A tryptophan lay amid a largely helical, acid-rich site on the target, a dehydrogenase from Cellvibrionaceae. The starting design for this site was a 63-residue minibinder.

Target sequence: MSTSYFQFHQTLLQNLYQFTDQTLDASHRTEEDQELMAQLKLLCDSEVIDEDFIATGQRALCKIVAAYPHIAPQTPRDLFWLFGGDCLHYMPDEEIAKYQSLDELRFDAEQNNTDFDYEGERGKAFGLH

Starting design: SLKRLIRQYGRQPIREEEYEPVAEALSEALGVEPEDIEELIEELYRRGNGTIRSIIFRLRRKA

Backbone model:
């Protein structure tokens, strides 16, 4: 049961959206809270990885790190790698290296027209079962 | 280093004025001639898919 690169990340985004929605007090949301919720919803509703998707994700994740310490630890590192840009400032060198190696495996599979189980290969790269 | 380049360019395309400085930085990190790297950057740009991550993949595959 292979998980595509996009589907893997969409699951993470849905989980982050649900966690954020549950964590923020629905009766006392600030304008900043509402903007974050809207950005996460846009990411969840996206069907492609394009410039707008990437830019929205970078802004949302950087805002979480800067202003939402109760959400930041629950944000998967995979999303920081996915969106890149300023998000990579929060990633240590060893994480960068592992994610780059994982992407190189994916690029190799794409070049050879072979299926790639992203979640499975990620588990191997990070020593997970 | 490669990690600094990965952070600097992240998900952003490499602009034409940056090809030579990026090629020189990659040459220092990987030991490939800068001219060969610059040609690769141009090739991937014509396909519309030039990213620092894919360029590193291509260079490591040849090294």
């Amino acid at each position: 049961m292979s998980t595509s690169y996009f589907q893997f990340h969409q699951t993470l985004l849905q989980n982050l959206y649900q966690f954020t929605d549950q964590t923020l007090d629905a009766s006392h949301r600030t304008e900043e809270d509402q903007e974050l919720m809207a950005q996460l919803k846009l990411l969840c509703d996206s069907e492609v990885i394009d410039e707008d998707f990437i830019a929205t994700g970078q802004r949302a994740l950087c805002k979480i790190v800067a202003a939402y310490p109760h959400i930041a630890p629950q944000t998967p590192r995979d999303l920081f790698w996915l969106f890149g840009g300023d998000c990579l400032h929060y990633m240590p060198d060893e994480e960068i290296a592992k994610y780059q190696s994982l992407d190189e495996l994916r690029f190799d599979a794409e070049q050879n027209n072979t299926d790639f189980d992203y979640e499975g290969e990620r588990g191997k790269a990070f020593g997970l079962h | 280093s490669l990690k600094r380049l990965i952070r600097q360019y992240g998900r952003q395309p490499i602009r034409e004025e940056e090809y030579e400085p990026v090629a020189e930085a990659l040459s220092e990190a990987l030991g490939v001639e800068p001219e060969d790297i610059e040609e690769l950057i141009e090739e991937l740009y014509r396909r519309g898919n030039g990213t620092i991550r894919s360029i590193i993949f291509r260079l490591r595959r040849k090294a």

Every structure here was computed, and effects on binding were estimated from those models rather than measured.

That tryptophan, target W81, met R53 from the binder's fourth helix. The arginine lay against it, hydrogen-bonded to its backbone, touched target Q100 and F107, and formed a salt bridge with target D103. Further along the helix, binder F57, R60 and R61 faced target E104, F107, D108 and Q111. A second patch came from the binder's first helix, through K3, I6 and R7, and from R11 in the following loop. All substitutions were made in the working design, meaning the best binder so far, and judged against it.

Round 1 combined Q12E and Y19R, which were predicted to be very harmful. Neither binder Q12, in the loop, nor Y19, in the second helix, had kept steady contact with the target, so lost contacts could not explain the result. The variant could not be placed reliably on the target.

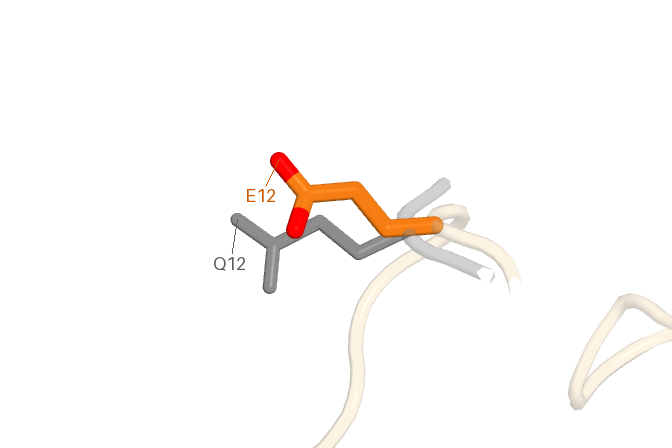
Q12E overlaid on the earlier pose, with the old side chain gray and the new one orange; target residues, blue in close-ups, were too distant to draw. Each close-up shows one of several predicted models, with close polar atoms joined by dashes; a bond that most other predictions lack is treated as absent in the text.

In round 2, R11P with F57R was expected to reduce affinity sharply. Binder R11 had touched target I54 and hydrogen-bonded to the backbone of target L82, while F57 had rested against target E104, F107 and D108. No dependable complex emerged, and with both patches altered, neither substitution could be singled out.

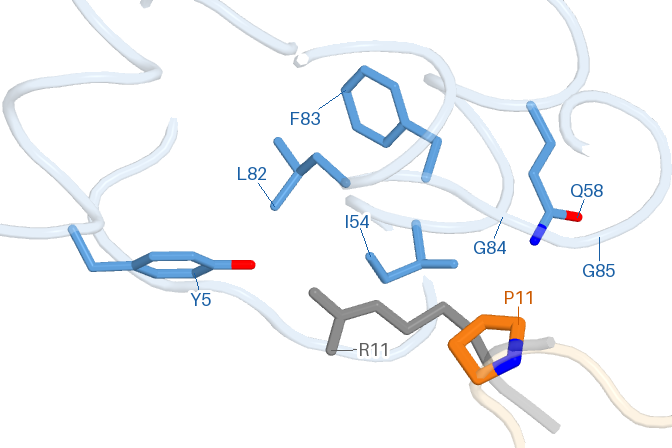
R11P overlaid on the earlier pose, with target Y5, I54, Q58, L82 and F83.

Round 3 paired F57R with R61K, and the variant was predicted to bind far more weakly. Binder R61 had made a salt bridge with target D108 and a hydrogen bond to Q111. The new contacts were uncertain, but lysine offers the same charge with less reach, and arginine at 57 may have been a poor replacement for an aromatic ring, even among acids.

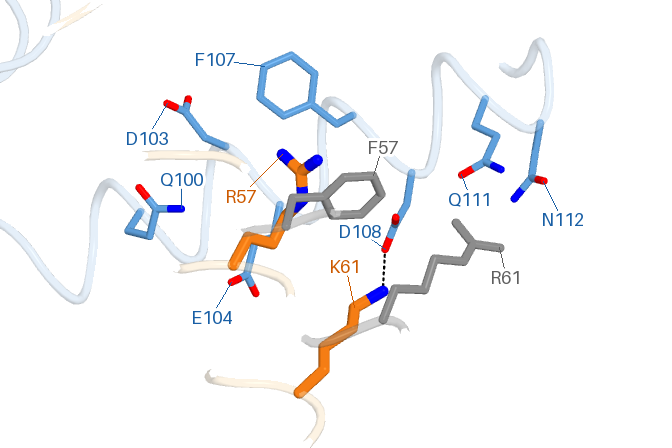
F57R and R61K beside target E104, F107, D108 and Q111.

K3R and R7G, in round 4, were predicted to do substantial harm. In the first helix, K3 had touched target D93, while R7 had formed a salt bridge with it and hydrogen-bonded to the backbone of target L88 and M91. Glycine removes the side chain and tends to loosen helices, which may explain why no convincing binding mode appeared.

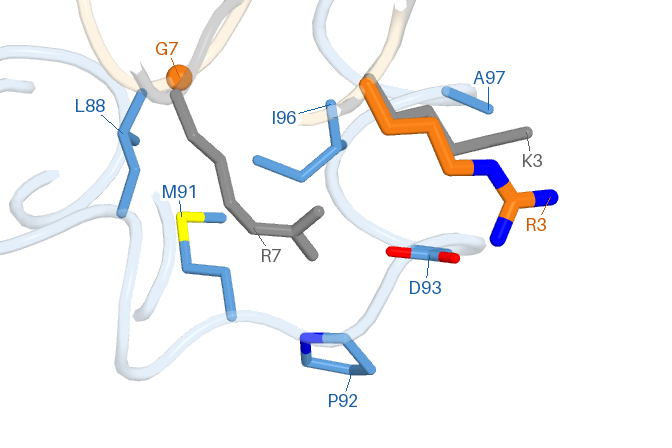
K3R and R7G overlaid on the earlier pose, near target L88, M91, D93 and I96.

Round 5 introduced R7E and F57E, with a large expected loss of affinity. Binder R7 had paired with target D93, and F57 had lain against target E104 and D108. Both substitutions thus put negative charge at positions that had faced acids. Repulsion was a plausible cause, although the variant's placement was too uncertain to show it.

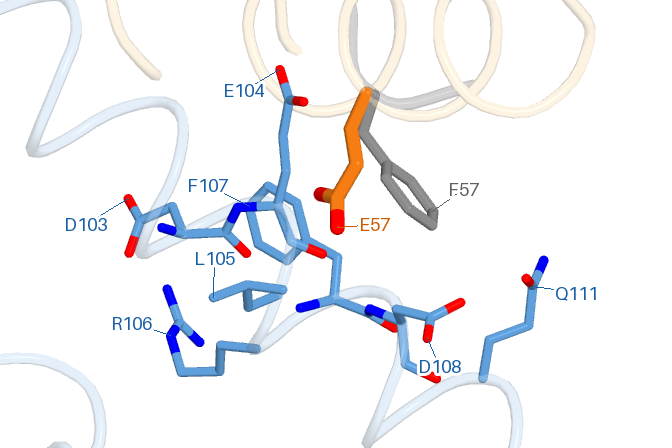
F57E overlaid on the earlier pose, among target D103, E104, F107, D108 and Q111.

Much weaker binding was predicted for R53Y with S54V in round 6. Binder S54 had only grazed target F107, whereas R53 had engaged target W81, Q100, D103 and F107. Tyrosine cannot reproduce the salt bridge to D103, and branched valine is a mediocre helix former. Either could have contributed, and no trustworthy structure was available to separate them.

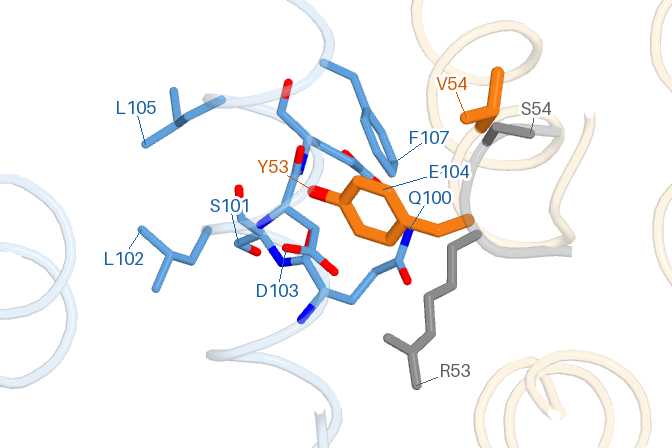
R53Y and S54V overlaid on the earlier pose, with target Q100, D103, E104 and F107.

Round 7 tried F57T and R61L, a pair predicted to be strongly harmful. Threonine offered much less surface than phenylalanine to lay against target F107, and leucine could not make R61's polar bonds to target D108 and Q111. The fourth helix probably lost much of its hold, though the new contacts remained unresolved.

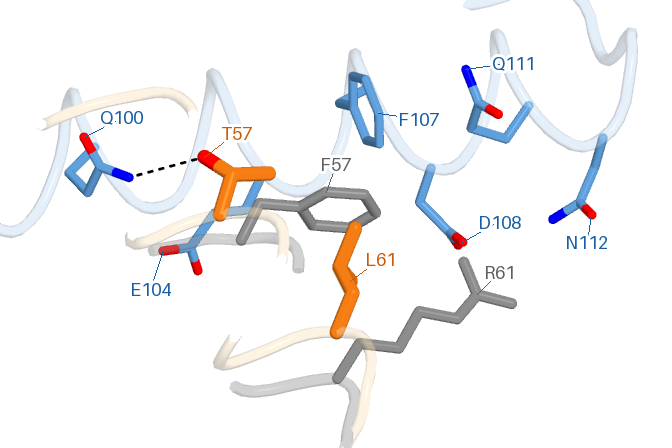
F57T and R61L facing target E104, F107, D108 and Q111.

In round 8, I56H and F57D were expected to lower affinity greatly. Binder I56 had sat at the margin of the interface, just brushing target Q100 and E104. Aspartate at 57 exchanged a broad ring for a short acid where target E104 and D108 could repel it, one possible reason the modelled binder found no clear position.

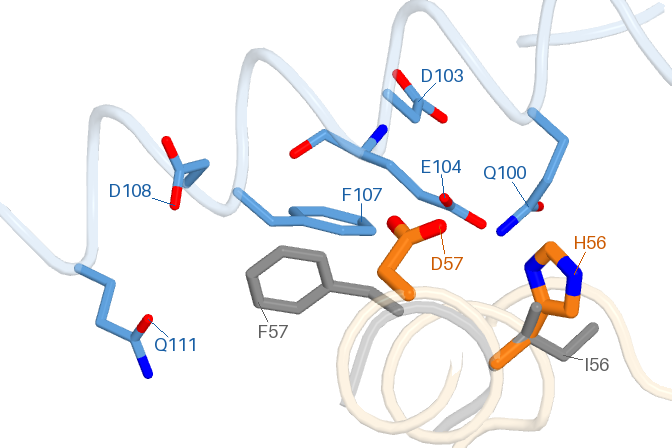
F57D and I56H overlaid on the earlier pose, near target Q100, E104, F107 and D108.

The round 9 variant, carrying R11N and F57N, was predicted to bind much more weakly. Its contacts could not be assigned. Asparagine may have been too short to reach the backbone of target L82 from the loop, or too small and polar to cover target F107 from the fourth helix.

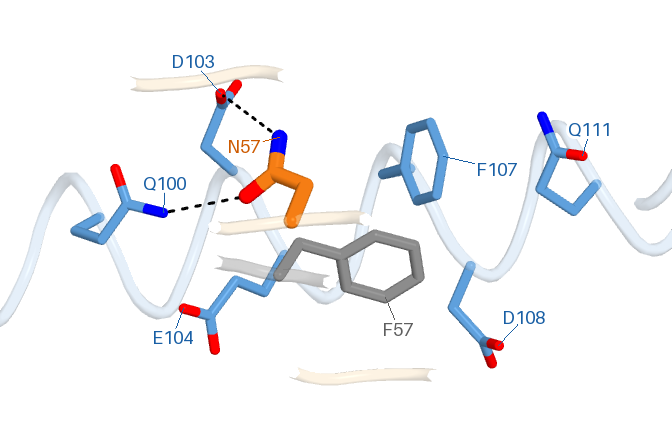
F57N with target Q100, D103, E104, F107, D108 and Q111.

Round 10 coupled R11L with F57N and was also predicted to be very harmful. Leucine might in principle have suited target I54, the hydrophobic neighbour of binder R11, but again no reliable complex formed. Similar results with polar and nonpolar residues at 11 cast suspicion on the shared F57N, without isolating it.

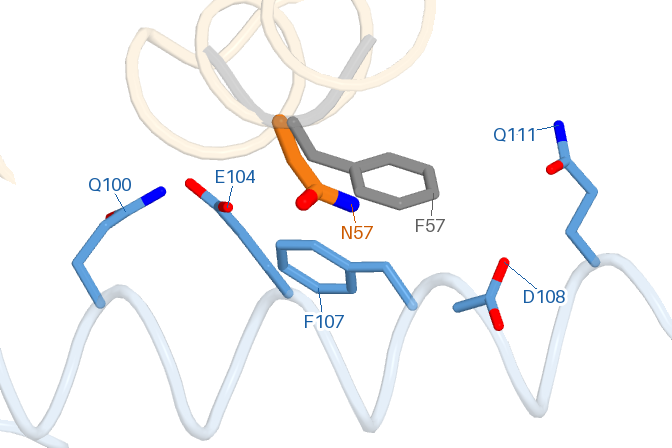
F57N overlaid on the earlier pose, beside target E104, F107, D108 and Q111.

For I56R and R61I in round 11, the expected drop in affinity was steep. Isoleucine could not keep R61's bonds to target D108 and Q111, and an arginine at 56, near target E104, apparently did not compensate. The geometry was uncertain, but the result suggested that preserving the helix's net charge was not enough.

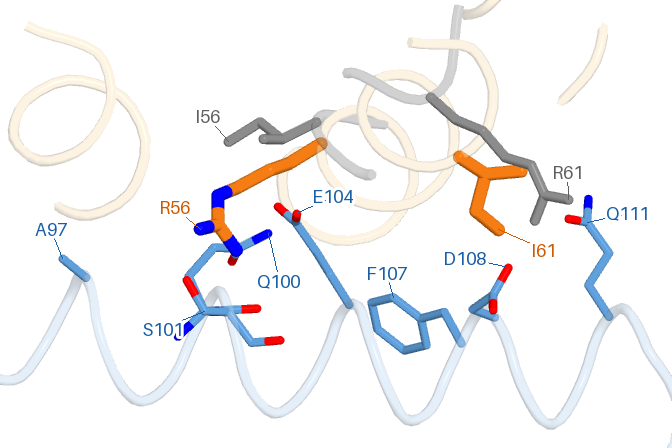
R61I and I56R overlaid on the earlier pose, with target Q100, E104, D108 and Q111.

Round 12 brought F57Y together with R60M, and predicted binding was far weaker. Tyrosine retained the aromatic ring that had faced target F107, while methionine removed the charge behind R60's salt bridge to target E104. Losing that bridge was a reasonable explanation, though the variant gave no credible arrangement to inspect.

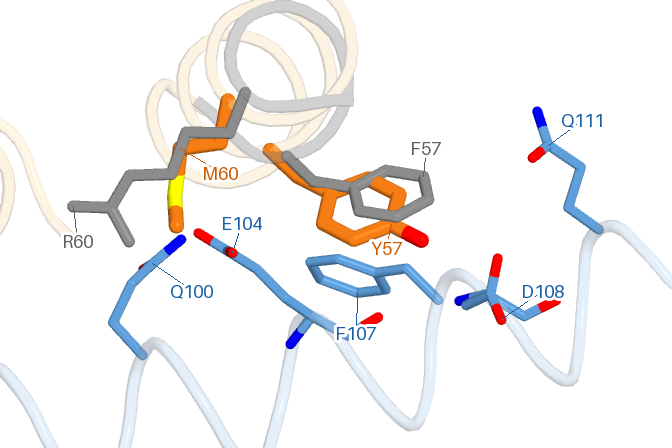
F57Y and R60M overlaid on the earlier pose, near target E104, F107, D108 and Q111.

R53M and F57I, in round 13, were expected to reduce affinity severely. Methionine's side chain could replace neither R53's salt bridge to target D103 nor its hydrogen bond to the W81 backbone, and isoleucine lacked a flat face for target F107. The new contacts were undetermined, but hydrophobic bulk alone seemed insufficient. The starting sequence remained the working design.

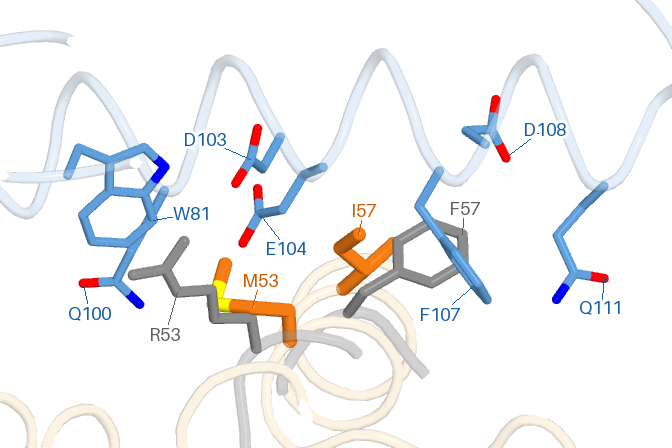
R53M and F57I with target W81, Q100, D103, E104 and F107.

Round 14 combined I6M and F57Y, which were predicted to be helpful. Binder M6 touched target W81, I96 and Q100, as isoleucine had. Y57 kept the ring's contacts with target E104, F107 and D108 and added hydrogen bonds to D108 and Q111, as a hydroxyl at the ring's tip allows. In the first helix, K3 exchanged its contact with target D93 for one with I96 and a hydrogen bond to the M91 backbone. Binder R7 lost its bonds to target M91 and D93 but gained contact with G85.

Both substitutions entered the working design. The tyrosine's new bonds offered a likely explanation, although a contribution from M6 could not be excluded. The result also pointed to R60M as the likelier liability in round 12.

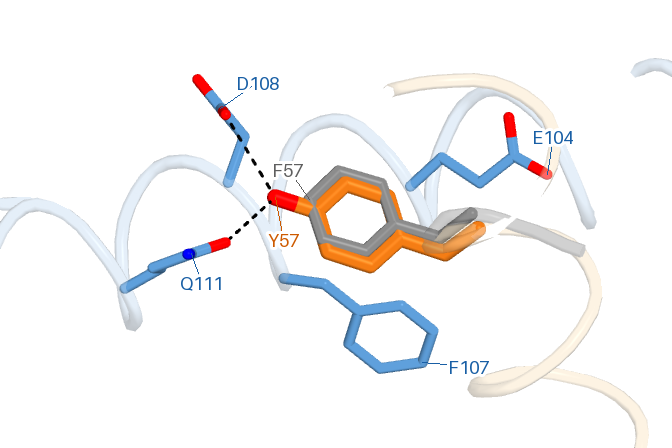
F57Y beside target E104, F107, D108 and Q111.

In round 15, R7M and R11P were expected to enhance affinity. Binder R7 had by then been lying against target G85, L88 and H89, with a salt bridge to D86; methionine kept the packing without the bridge. P11 gave up arginine's hydrogen bond to the backbone of target L82, but stayed against I54 and also met F83, a nonpolar pair suited to proline's ring. Elsewhere, binder K3 gained a salt bridge with target D93, and Q12 settled against target D50 and I54.

Both substitutions were carried forward. Better packing and a stiffer loop may have outweighed the lost polar bonds. Because proline was accommodated here, F57R became the more probable cause of the loss in round 2, though the surrounding sequence differed.

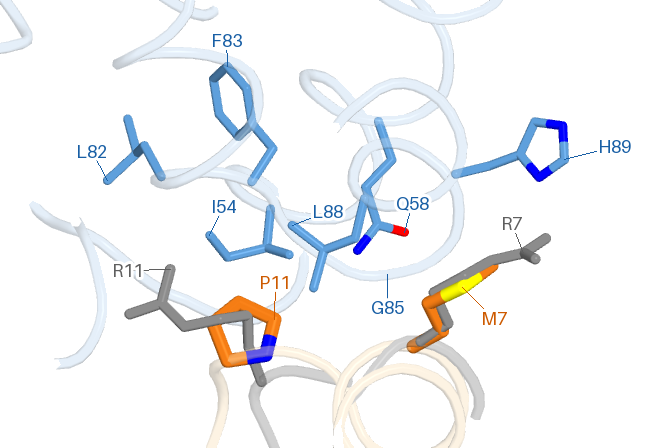
R7M and R11P among target I54, L82, F83, G85, L88 and H89.

Round 16 tested S54R and A63Q, and the variant was predicted to bind more weakly. Binder R54 kept serine's contact with target F107 and added a salt bridge to E104, while position 63, at the chain's end, made no lasting contact before or after. Binder R58 also paired with target E104, and both R58 and N49 reached F107. However, binder R53 lost its salt bridge to target D103 and its contact with F107, and Q12 parted from target D50. The added contacts may have cost more valuable ones, and neither substitution was kept.

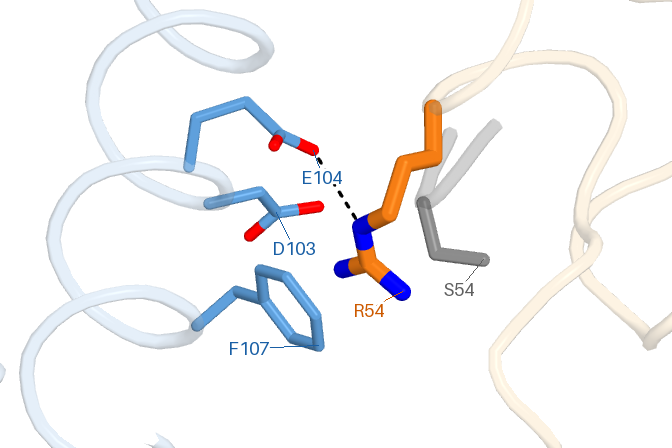
S54R with target D103, E104 and F107.

The best design overall was the one from round 15, carrying I6M, R7M, R11P and F57Y. It was predicted to bind far more tightly than the starting design, and its interface was modelled with confidence.

Final design: SLKRLMMQYGPQPIREEEYEPVAEALSEALGVEPEDIEELIEELYRRGNGTIRSIIYRLRRKA

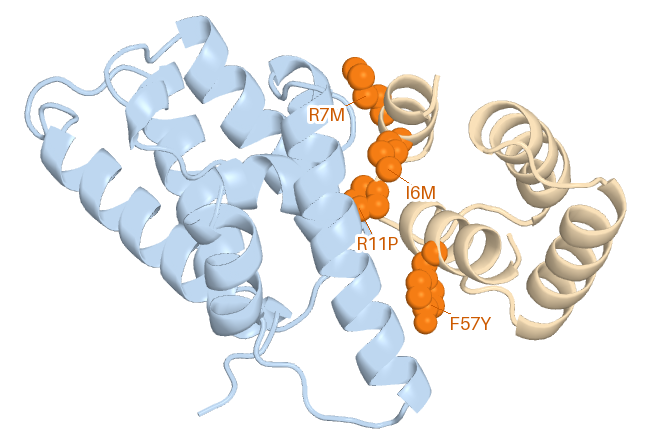
The whole final complex, with the target pale blue, the binder pale orange and the side chains that differed from the start as orange spheres.

Against this target, the predictions favored a fourth helix that presented arginines around an aromatic ring. Binder R53 joined target W81, D103 and F107, R60 paired with target E104, and R61 hydrogen-bonded to target Q111. Position 57 did best as tyrosine, covering target F107 while bonding to D108 and Q111, and a small serine sufficed at 54. On the second patch, they favored methionines at 6 and 7 and proline at 11 for packing, with K3 supplying a charge for target D93 and Q12 resting on target D50 and I54.

Since substitutions always came in pairs, these single-position preferences remained inferences. The predictions disfavored designs with a nonaromatic residue at 57, glycine or an acid at 7, or a replacement for the arginine at 53, 60 or 61. They also argued against adding a salt bridge beside binder R53 at the expense of its hold on target D103 and F107.